The target is a branched-chain-amino-acid aminotransferase from Clostridia, possibly a single domain of the enzyme. The site combines helical residues, including leucines and an arginine, with neighboring loops and an acidic strand residue.

Target sequence: MPAAVVYFNGSLRPLTETAINPADPGFLYGAGLFETIRIEDGRALFLTEHLDRLTSSSRRLGWPVPDSSGLPAAIQATIAANQVTTGRGRLNFFQGSQGYNLMFTAENGLPYTPEDYREGYRAAIVTICRNQHSPLAGLKTMNYLENLLAMAEAREKGAREALLLNLDGYLAEGSRSNLFIIREDTLFTPDLASGPLPGLARSRVLKLAAALGLTVKEEPLKPKALLAAGEAFLTNSLMEILPLTWVDGRPIGNGRPGPVTTLLRSRYQDEKAALRG

Starting 64-residue minibinder: MSSKDELDKLKLKALKFYRKTGDLDEVRKEIYEFLKDNPNFTEDDAEEVLDWIREFKDDLTKDK

Modelled complex:
């Protein structure tokens, strides 16, 4: 494979010629934001929405807004230089020793297989909580060690995702995903006050479901509601909609992906195809 | 509106009815009555909805 190419602070460079200063607060303290972007047919999906969220998050932290002029073209050039067709991109905006760094990387491959969608994921409710009162609640920051520890706990329990409760005992989100459940033709997801990331795929699913005439509720959800659900699924920009079929060794519904989940996945694909069209 | 949107809405309505009755023959009757008043839907559309429900039939009736 040719050497990886990255976008760094205005230019494309070989990865081997790109160094992060070890004194950068982004490295030392996790003072950074990131976006994970799905790439299909050599194109970054929903790029405008990703950049808008990055900008909004920067403003919330009192940081400079990242300069996005020319950035979409640079992102596409980086994808092309790495010959990525279907894969993932990561956009990083983090404090340096003098100002801020903006970096984009791209690689082929997604960590999800067709079998994952046919069988659905297993998850475990973990002991690490999401602090919904944190000034970082709802932000996609490089302060990610708690998410890594949550995943480690889930893996020890044989699960593919961790589900985190907030400090009040309500479900917030997965370690890298948002959660939805379906009960009796109503779609539920934890409200933003419960502390989840305002995920882009989450927002898209809410819009699609409403357009189909499903009753949609964003509200606090207890673990009991999840265990009593007929269907559940996870969302993020890479997995899109991934069925959640087992939690703590117990089936959701009959332990297989359900009809509403499958319909929403189909609609998500249709909307994605129409935007490329 | 796209015919895909209308078909997906019909799928959700039919699923809701199936959950109440547990009886696919009743769902079939309801869909075919719906066709009489909604000429932009075809018999192929009705059969697609019924096939979609059949795909999940065992899942939907096993509430144990």
């Amino acid at each position: 494979m040719p050497a990886a190419v990255v976008y760094f602070n205005g230019s494309l460079r070989p990865l081997t010629e790109t160094a992060i200063n070890p004194a950068d607060p982004g490295f030392l303290y996790g003072a950074g934001l990131f976006e994970t972007i799905r790439i299909e047919d050599g194109r970054a999906l929903f790029l405008t929405e990703h950049l808008d969220r990055l900008t909004s998050s920067s403003r919330r932290l009192g940081w400079p807004v990242p300069d996005s002029s020319g950035l979409p073209a640079a992102i596409q050039a980086t994808i092309a230089a790495n010959q990525v067709t279907t894969g993932r991109g990561r956009l990083n905006f983090f404090q340096g020793s003098q100002g801020y760094n903006l970096m984009f990387t791209a690689e082929n491959g997604l960590p999800y297989t067709p079998e994952d969608y046919r069988e659905g994921y297993r998850a475990a409710i973990v002991t690490i909580c999401r602090n919904q009162h944190s000034p970082l609640a709802g932000l996609k920051t490089m302060n990610y060690l708690e998410n890594l520890l949550a995943m480690a706990e889930a893996r020890e329990k044989g699960a593919r995702e961790a589900l985190l409760l907030n400090l009040d005992g309500y479900l917030a989100e997965g370690s890298r995903s948002n959660l939805f459940i379906i009960r009796e033709d109503t779609l539920f997801t934890p409200d933003l006050a419960s502390g989840p990331l305002p995920g882009l795929a989450r927002s898209r699913v809410l819009k699609l479901a409403a357009a189909l005439g499903l009753t949609v509720k964003e509200e606090p959800l207890k673990p009991k509601a999840l265990l009593a659900a007929g269907e559940a699924f996870l969302t993020n920009s890479l997995m899109e909609i991934l069925p959640l079929t087992w939690v703590d060794g117990r089936p959701i519904g009959n332990g297989r992906p359900g009809p509403v989940t499958t319909l929403l996945r189909s609609r998500y694909q249709d909307e994605k195809a129409a935007l490329r069209g | 509106m796209s015919s895909k949107d209308e078909l997906d809405k019909l799928k959700l309505k039919a699923l809701k009815f199936y959950r109440k009755t547990g009886d696919l023959d009743e769902v079939r009757k309801e869909i075919y009555e719906f066709l009489k008043d909604n000429p932009n839907f075809t018999e192929d559309d009705a059969e697609e909805v019924l096939d979609w429900i059949r795909e999940f039939k065992d899942d939907l009736t096993k509430d144990k």

Every structure and every effect on binding described here is computed, and none is measured. Each round edits the parent, meaning the best design so far. Positions up to 64 belong to the binder, and all higher numbers belong to the target.

Round 1 combines R19Y in helix 1 with F56H in helix 3. R19 forms salt bridges with the target's D185 and E231, while F56 rests on G258, P259 and T262. The pair is strongly disfavored by the calculation. The variant cannot be placed reliably on the target. Losing a charge pairing and putting a polar ring on a largely nonpolar surface could both contribute.

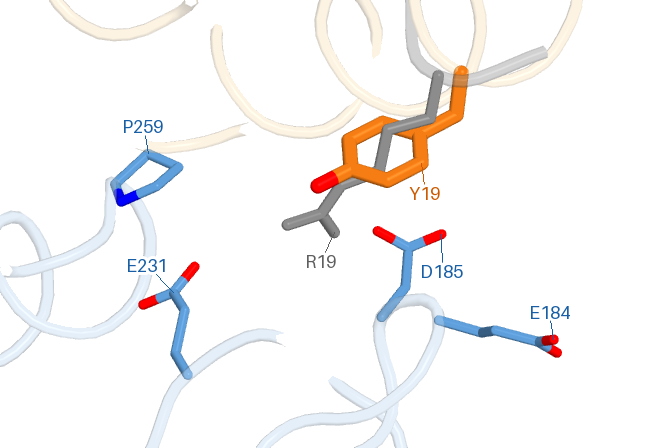
R19Y near target E184, D185 and E231, with the variant laid onto the parent's pose, the old side chain gray, the new one orange and target residues blue. In every panel, a dashed line is a polar contact in that particular model; the discussion ignores those that don't recur across predictions.

Round 2 makes K4Y and K9R in helix 1, where K4 pairs with D270 and K9 lies against L212. Predicted affinity decreases. Y4 only grazes R267, whereas R9 keeps L212 and adds a hydrogen bond to the backbone of A211. The lost salt bridge is a plausible cost, though the edits are not separated.

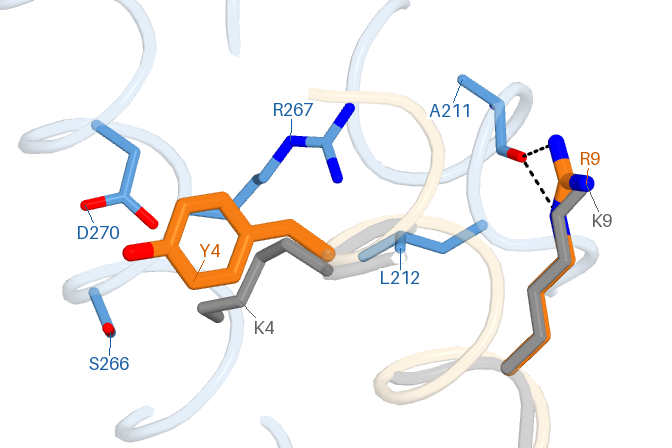
K4Y and K9R beside target A211, L212, R267 and D270.

Round 3 tests D59Q in helix 3. The aspartate touches and hydrogen-bonds to N254 and forms a salt bridge with R256. The variant outperforms its parent in silico. Q59 retains N254 and trades the salt bridge for hydrogen bonds to the backbone of R256 and P257; elsewhere, R19 gains contact with E184. The longer, neutral amide probably suits this loop because it can donate hydrogen bonds, which a carboxylate cannot. D59Q is carried forward.

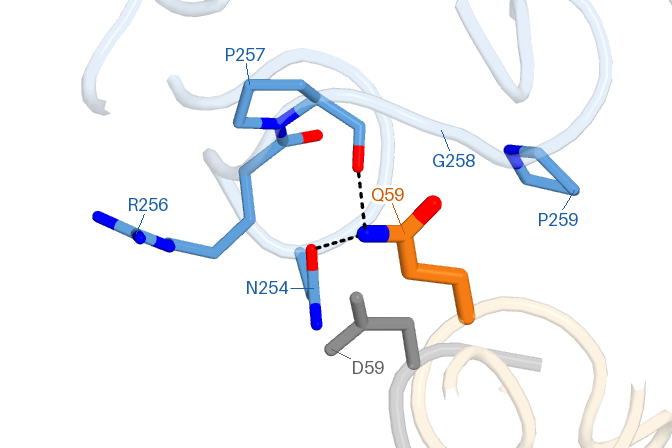
D59Q at the target loop containing N254, R256 and P257.

In round 4 the edits are D5Y and D8W. Both helix 1 aspartates form salt bridges with R267, and D8 also touches L263. This design is far inferior by the score. No dependable binding arrangement emerges. Removing both acidic partners of R267, crowding the site with large rings, or both may be responsible.

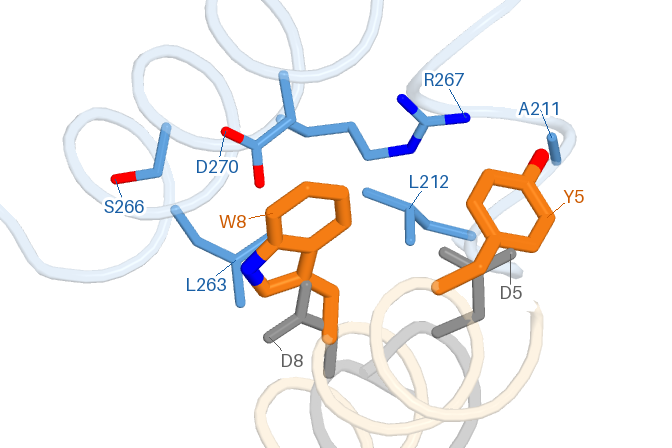
D5Y and D8W near target L212, L263 and R267.

Round 5 pairs D8S with L15F, both in helix 1. D8 engages L263 and R267, and L15 sits against P259. The variant underperforms in silico. S8 touches L212, L263 and R267 and hydrogen-bonds to the arginine, while F15 and L12 both reach V260. However, the D8 salt bridge is gone, as is the one between R19 and E231. The added contacts may not repay those losses.

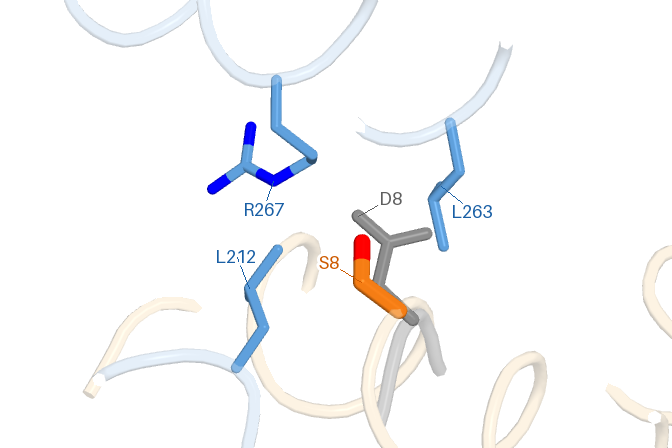
D8S with target L212, L263 and R267.

Round 6 introduces F56V alone, replacing the ring that covers G258, P259 and T262. Predicted affinity decreases sharply. Valine reaches only P259, and although L12 gains V260, Q59 loses its close fit against N254 and its bond to the P257 backbone. The phenyl ring likely both covers this surface and helps hold helix 3 against the loop.

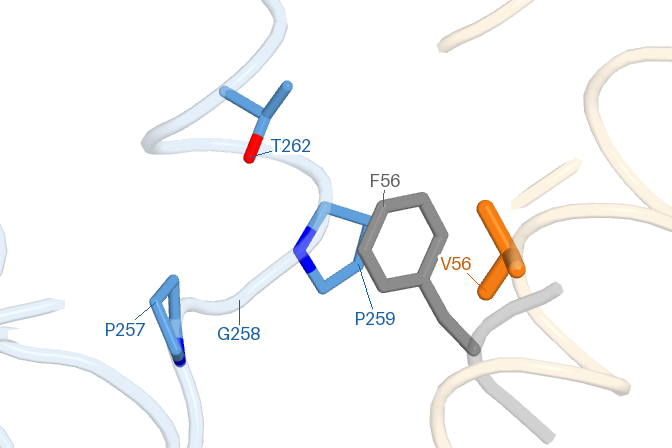
F56V over target G258, P259 and T262.

Round 7 brings K9R together with Q59W. K9 contacts L212, and Q59 bonds to N254 and the backbone of R256 and P257. The calculation disfavors the combination. R9 again reaches the A211 backbone, while W59 keeps the glutamine's hydrogen-bond partners and spreads across E231, G258 and P259 as well. These contacts do not explain the decline: a larger footprint need not improve the prediction.

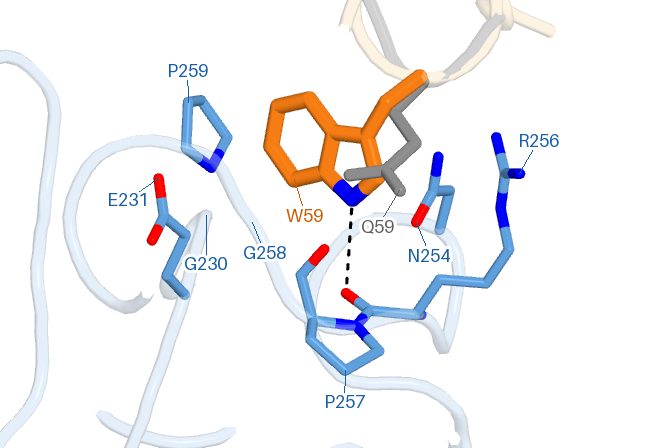
Q59W among target E231, N254, R256, P257 and P259, with the parent laid onto the new pose.

For round 8 the edits are A14G in helix 1 and W52F in helix 3. A14 has no persistent contact with the target, while W52 lies on P259 and L263. The result is superior by the score. G14 stays out of the interface, and F52 keeps the tryptophan's partners. Meanwhile, D8 loses L263 and R19 loses its salt bridge to E231. The smaller ring may fit this nonpolar patch more easily, but an indirect effect of glycine cannot be excluded. Both edits enter the parent.

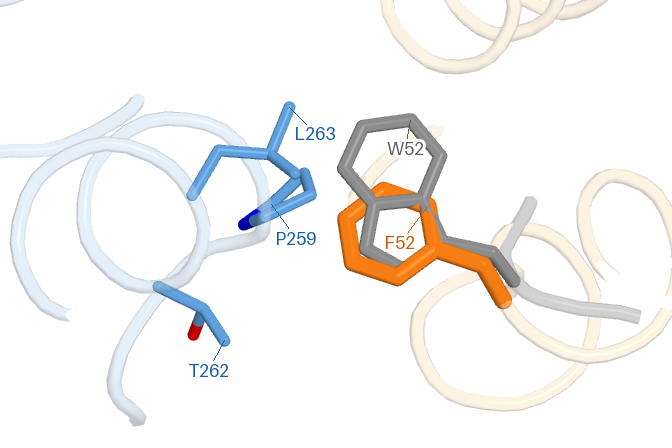
W52F against target P259, T262 and L263.

Round 9 tries L15Y and Q59R. In this parent, L15 touches P259, and Q59 lies against N254 while bonding to the P257 backbone. Here predicted affinity decreases. Y15 still meets P259, and R59 keeps the glutamine's contacts but brings its positive charge close to R256. K16 gains a salt bridge to D185, and D8 sits less snugly on R267. Repulsion between the arginines is a likely cost, though the tyrosine may also matter.

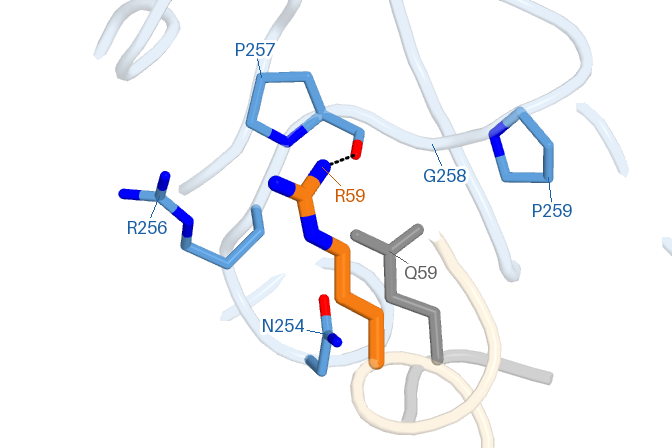
Q59R next to target N254, R256 and P257.

Round 10 applies D8S and Q59D, changing a partner of R267 and the residue that meets N254 and P257. The pair is disfavored by the calculation. S8 touches L263 and R267 without a salt bridge, and D59 makes no lasting contact. K16 pairs with D185, while K4 loses a hydrogen bond to S266. Losing the loop contact probably contributes, consistent with round 3.

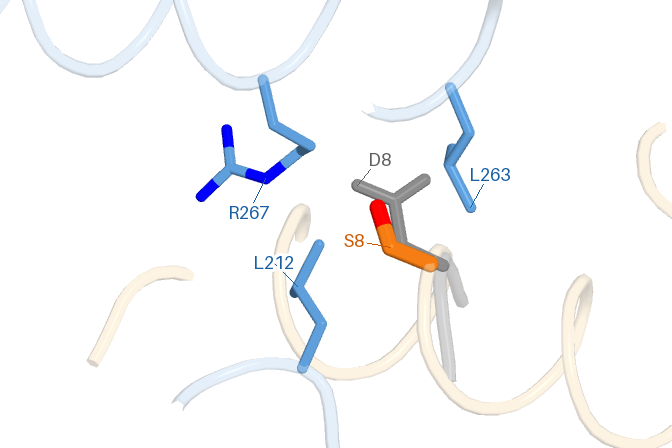
D8S facing target L212, L263 and R267.

Round 11 makes D8G and Y18M in helix 1. D8 leans on R267 and forms a salt bridge with it, while Y18 has no regular target partner. This variant outperforms the parent in silico. G8 only brushes L212 and L263, and M18 remains outside the interface. K4 gains contact with R267 but loses its bond to S266, K16 pairs with D185, and R19 lets go of E184. The D8 salt bridge therefore appears dispensable, so its loss is a doubtful explanation for the serine variants. Glycine might let the helix settle more comfortably, or methionine might act within the binder; the contacts do not decide. Both edits are kept.

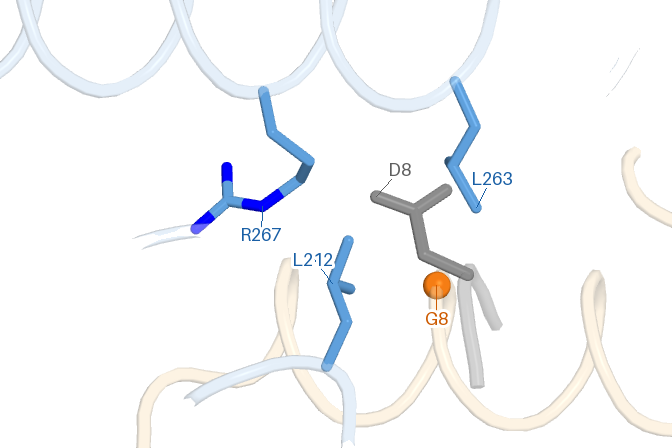
D8G alongside target L212, L263 and R267.

Round 12 combines F52V and Q59E in helix 3. F52 covers P259 and L263, and Q59 meets N254 and the P257 backbone. By the score, the variant is markedly inferior. V52 has no sustained target contact, E59 bonds to N254 but misses the backbone, and K4 loses R267. Valine is probably too short, and glutamate lacks the amide donor, though their shares of the loss are unknown.

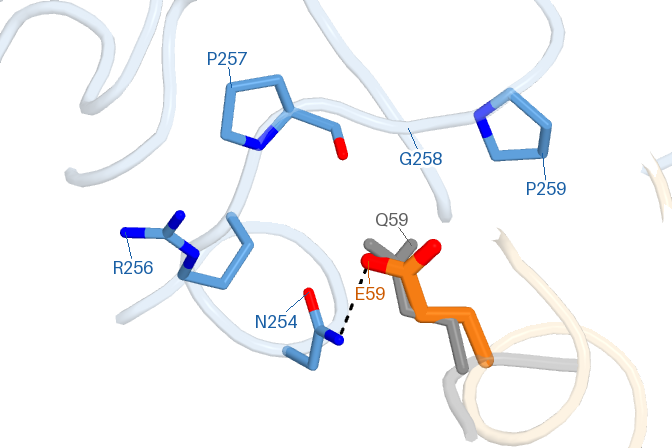
Q59E near target N254, R256 and P257.

In round 13, K9R accompanies K16R in helix 1. K9 touches L212, and K16 forms a salt bridge with D185. Predicted affinity is essentially unchanged, and the parent stays. R9 adds its bond to the A211 backbone, and R16 preserves the salt bridge. Either basic side chain seems adequate at these positions, which suggests that the edits accompanying K9R caused the declines in rounds 2 and 7.

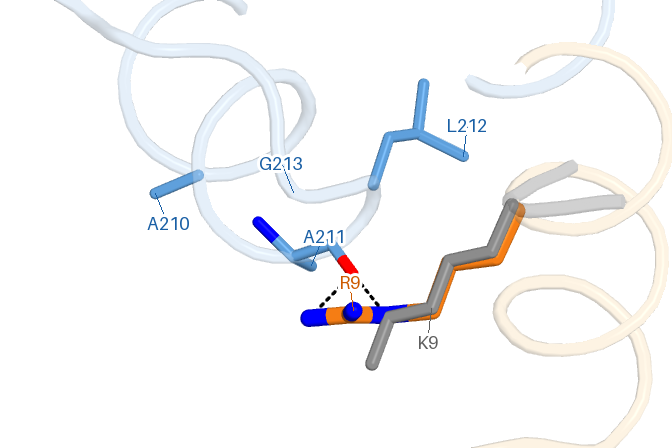
K9R by target A211, L212 and G213.

Round 14 tests E55Q, at a helix 3 position with no stable target contact. The variant performs about the same in silico and is not adopted. Q55 also stays clear of the target, which probably explains why removing the charge matters so little.

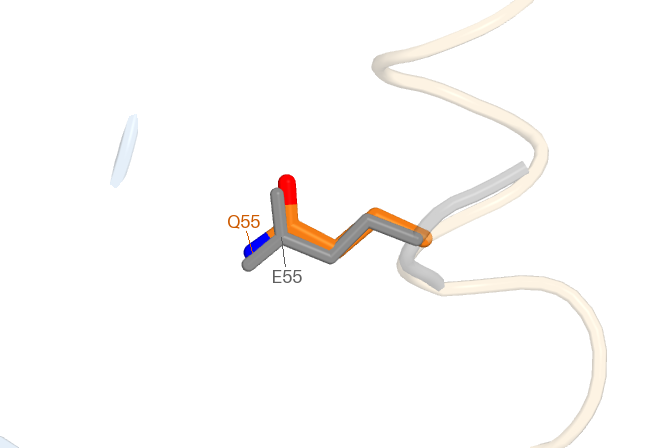
E55Q, with no target residue close enough to be drawn.

The best design overall comes from round 11 and carries D8G, A14G, Y18M, W52F and D59Q. It is far superior to the start by the score, and its interface is predicted with confidence.

Final sequence: MSSKDELGKLKLKGLKFMRKTGDLDEVRKEIYEFLKDNPNFTEDDAEEVLDFIREFKDQLTKDK

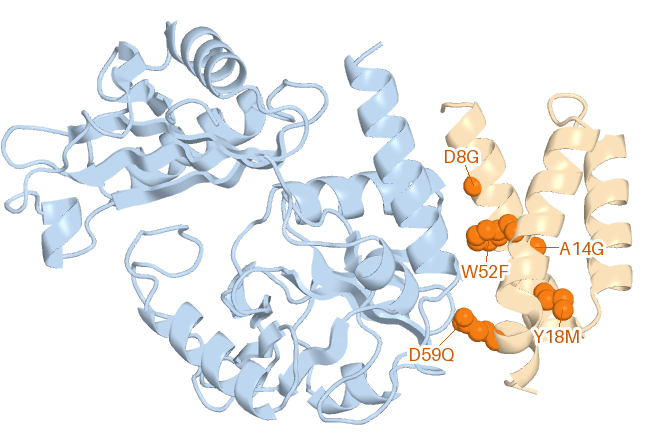
The whole final complex, with the target pale blue, the binder pale orange and side chains that differ from the start as orange spheres.

Against this target, the predictions favor a nonpolar center with polar contacts around it. The binder's F52 and F56 cover the surface around the target's P259, supported by L15, while L12 meets L212, L214 and L263. The side chains of K9 and K11 lie against L212 and L263, respectively. At the edges, D5 pairs with R267, a basic residue at 16 pairs with D185, and K4 contacts R267 and D270. Position 59 does best with a neutral amide long enough to reach the loop backbone, and position 8 accommodates glycine.

The clearest thing to avoid is shrinking F56 to valine. The predictions also disfavor aspartate at 59 and, on evidence from paired edits only, valine at 52, histidine at 56, arginine, glutamate or tryptophan at 59, serine at 8, and aromatic replacements at 4, 5, 8, 15 and 19.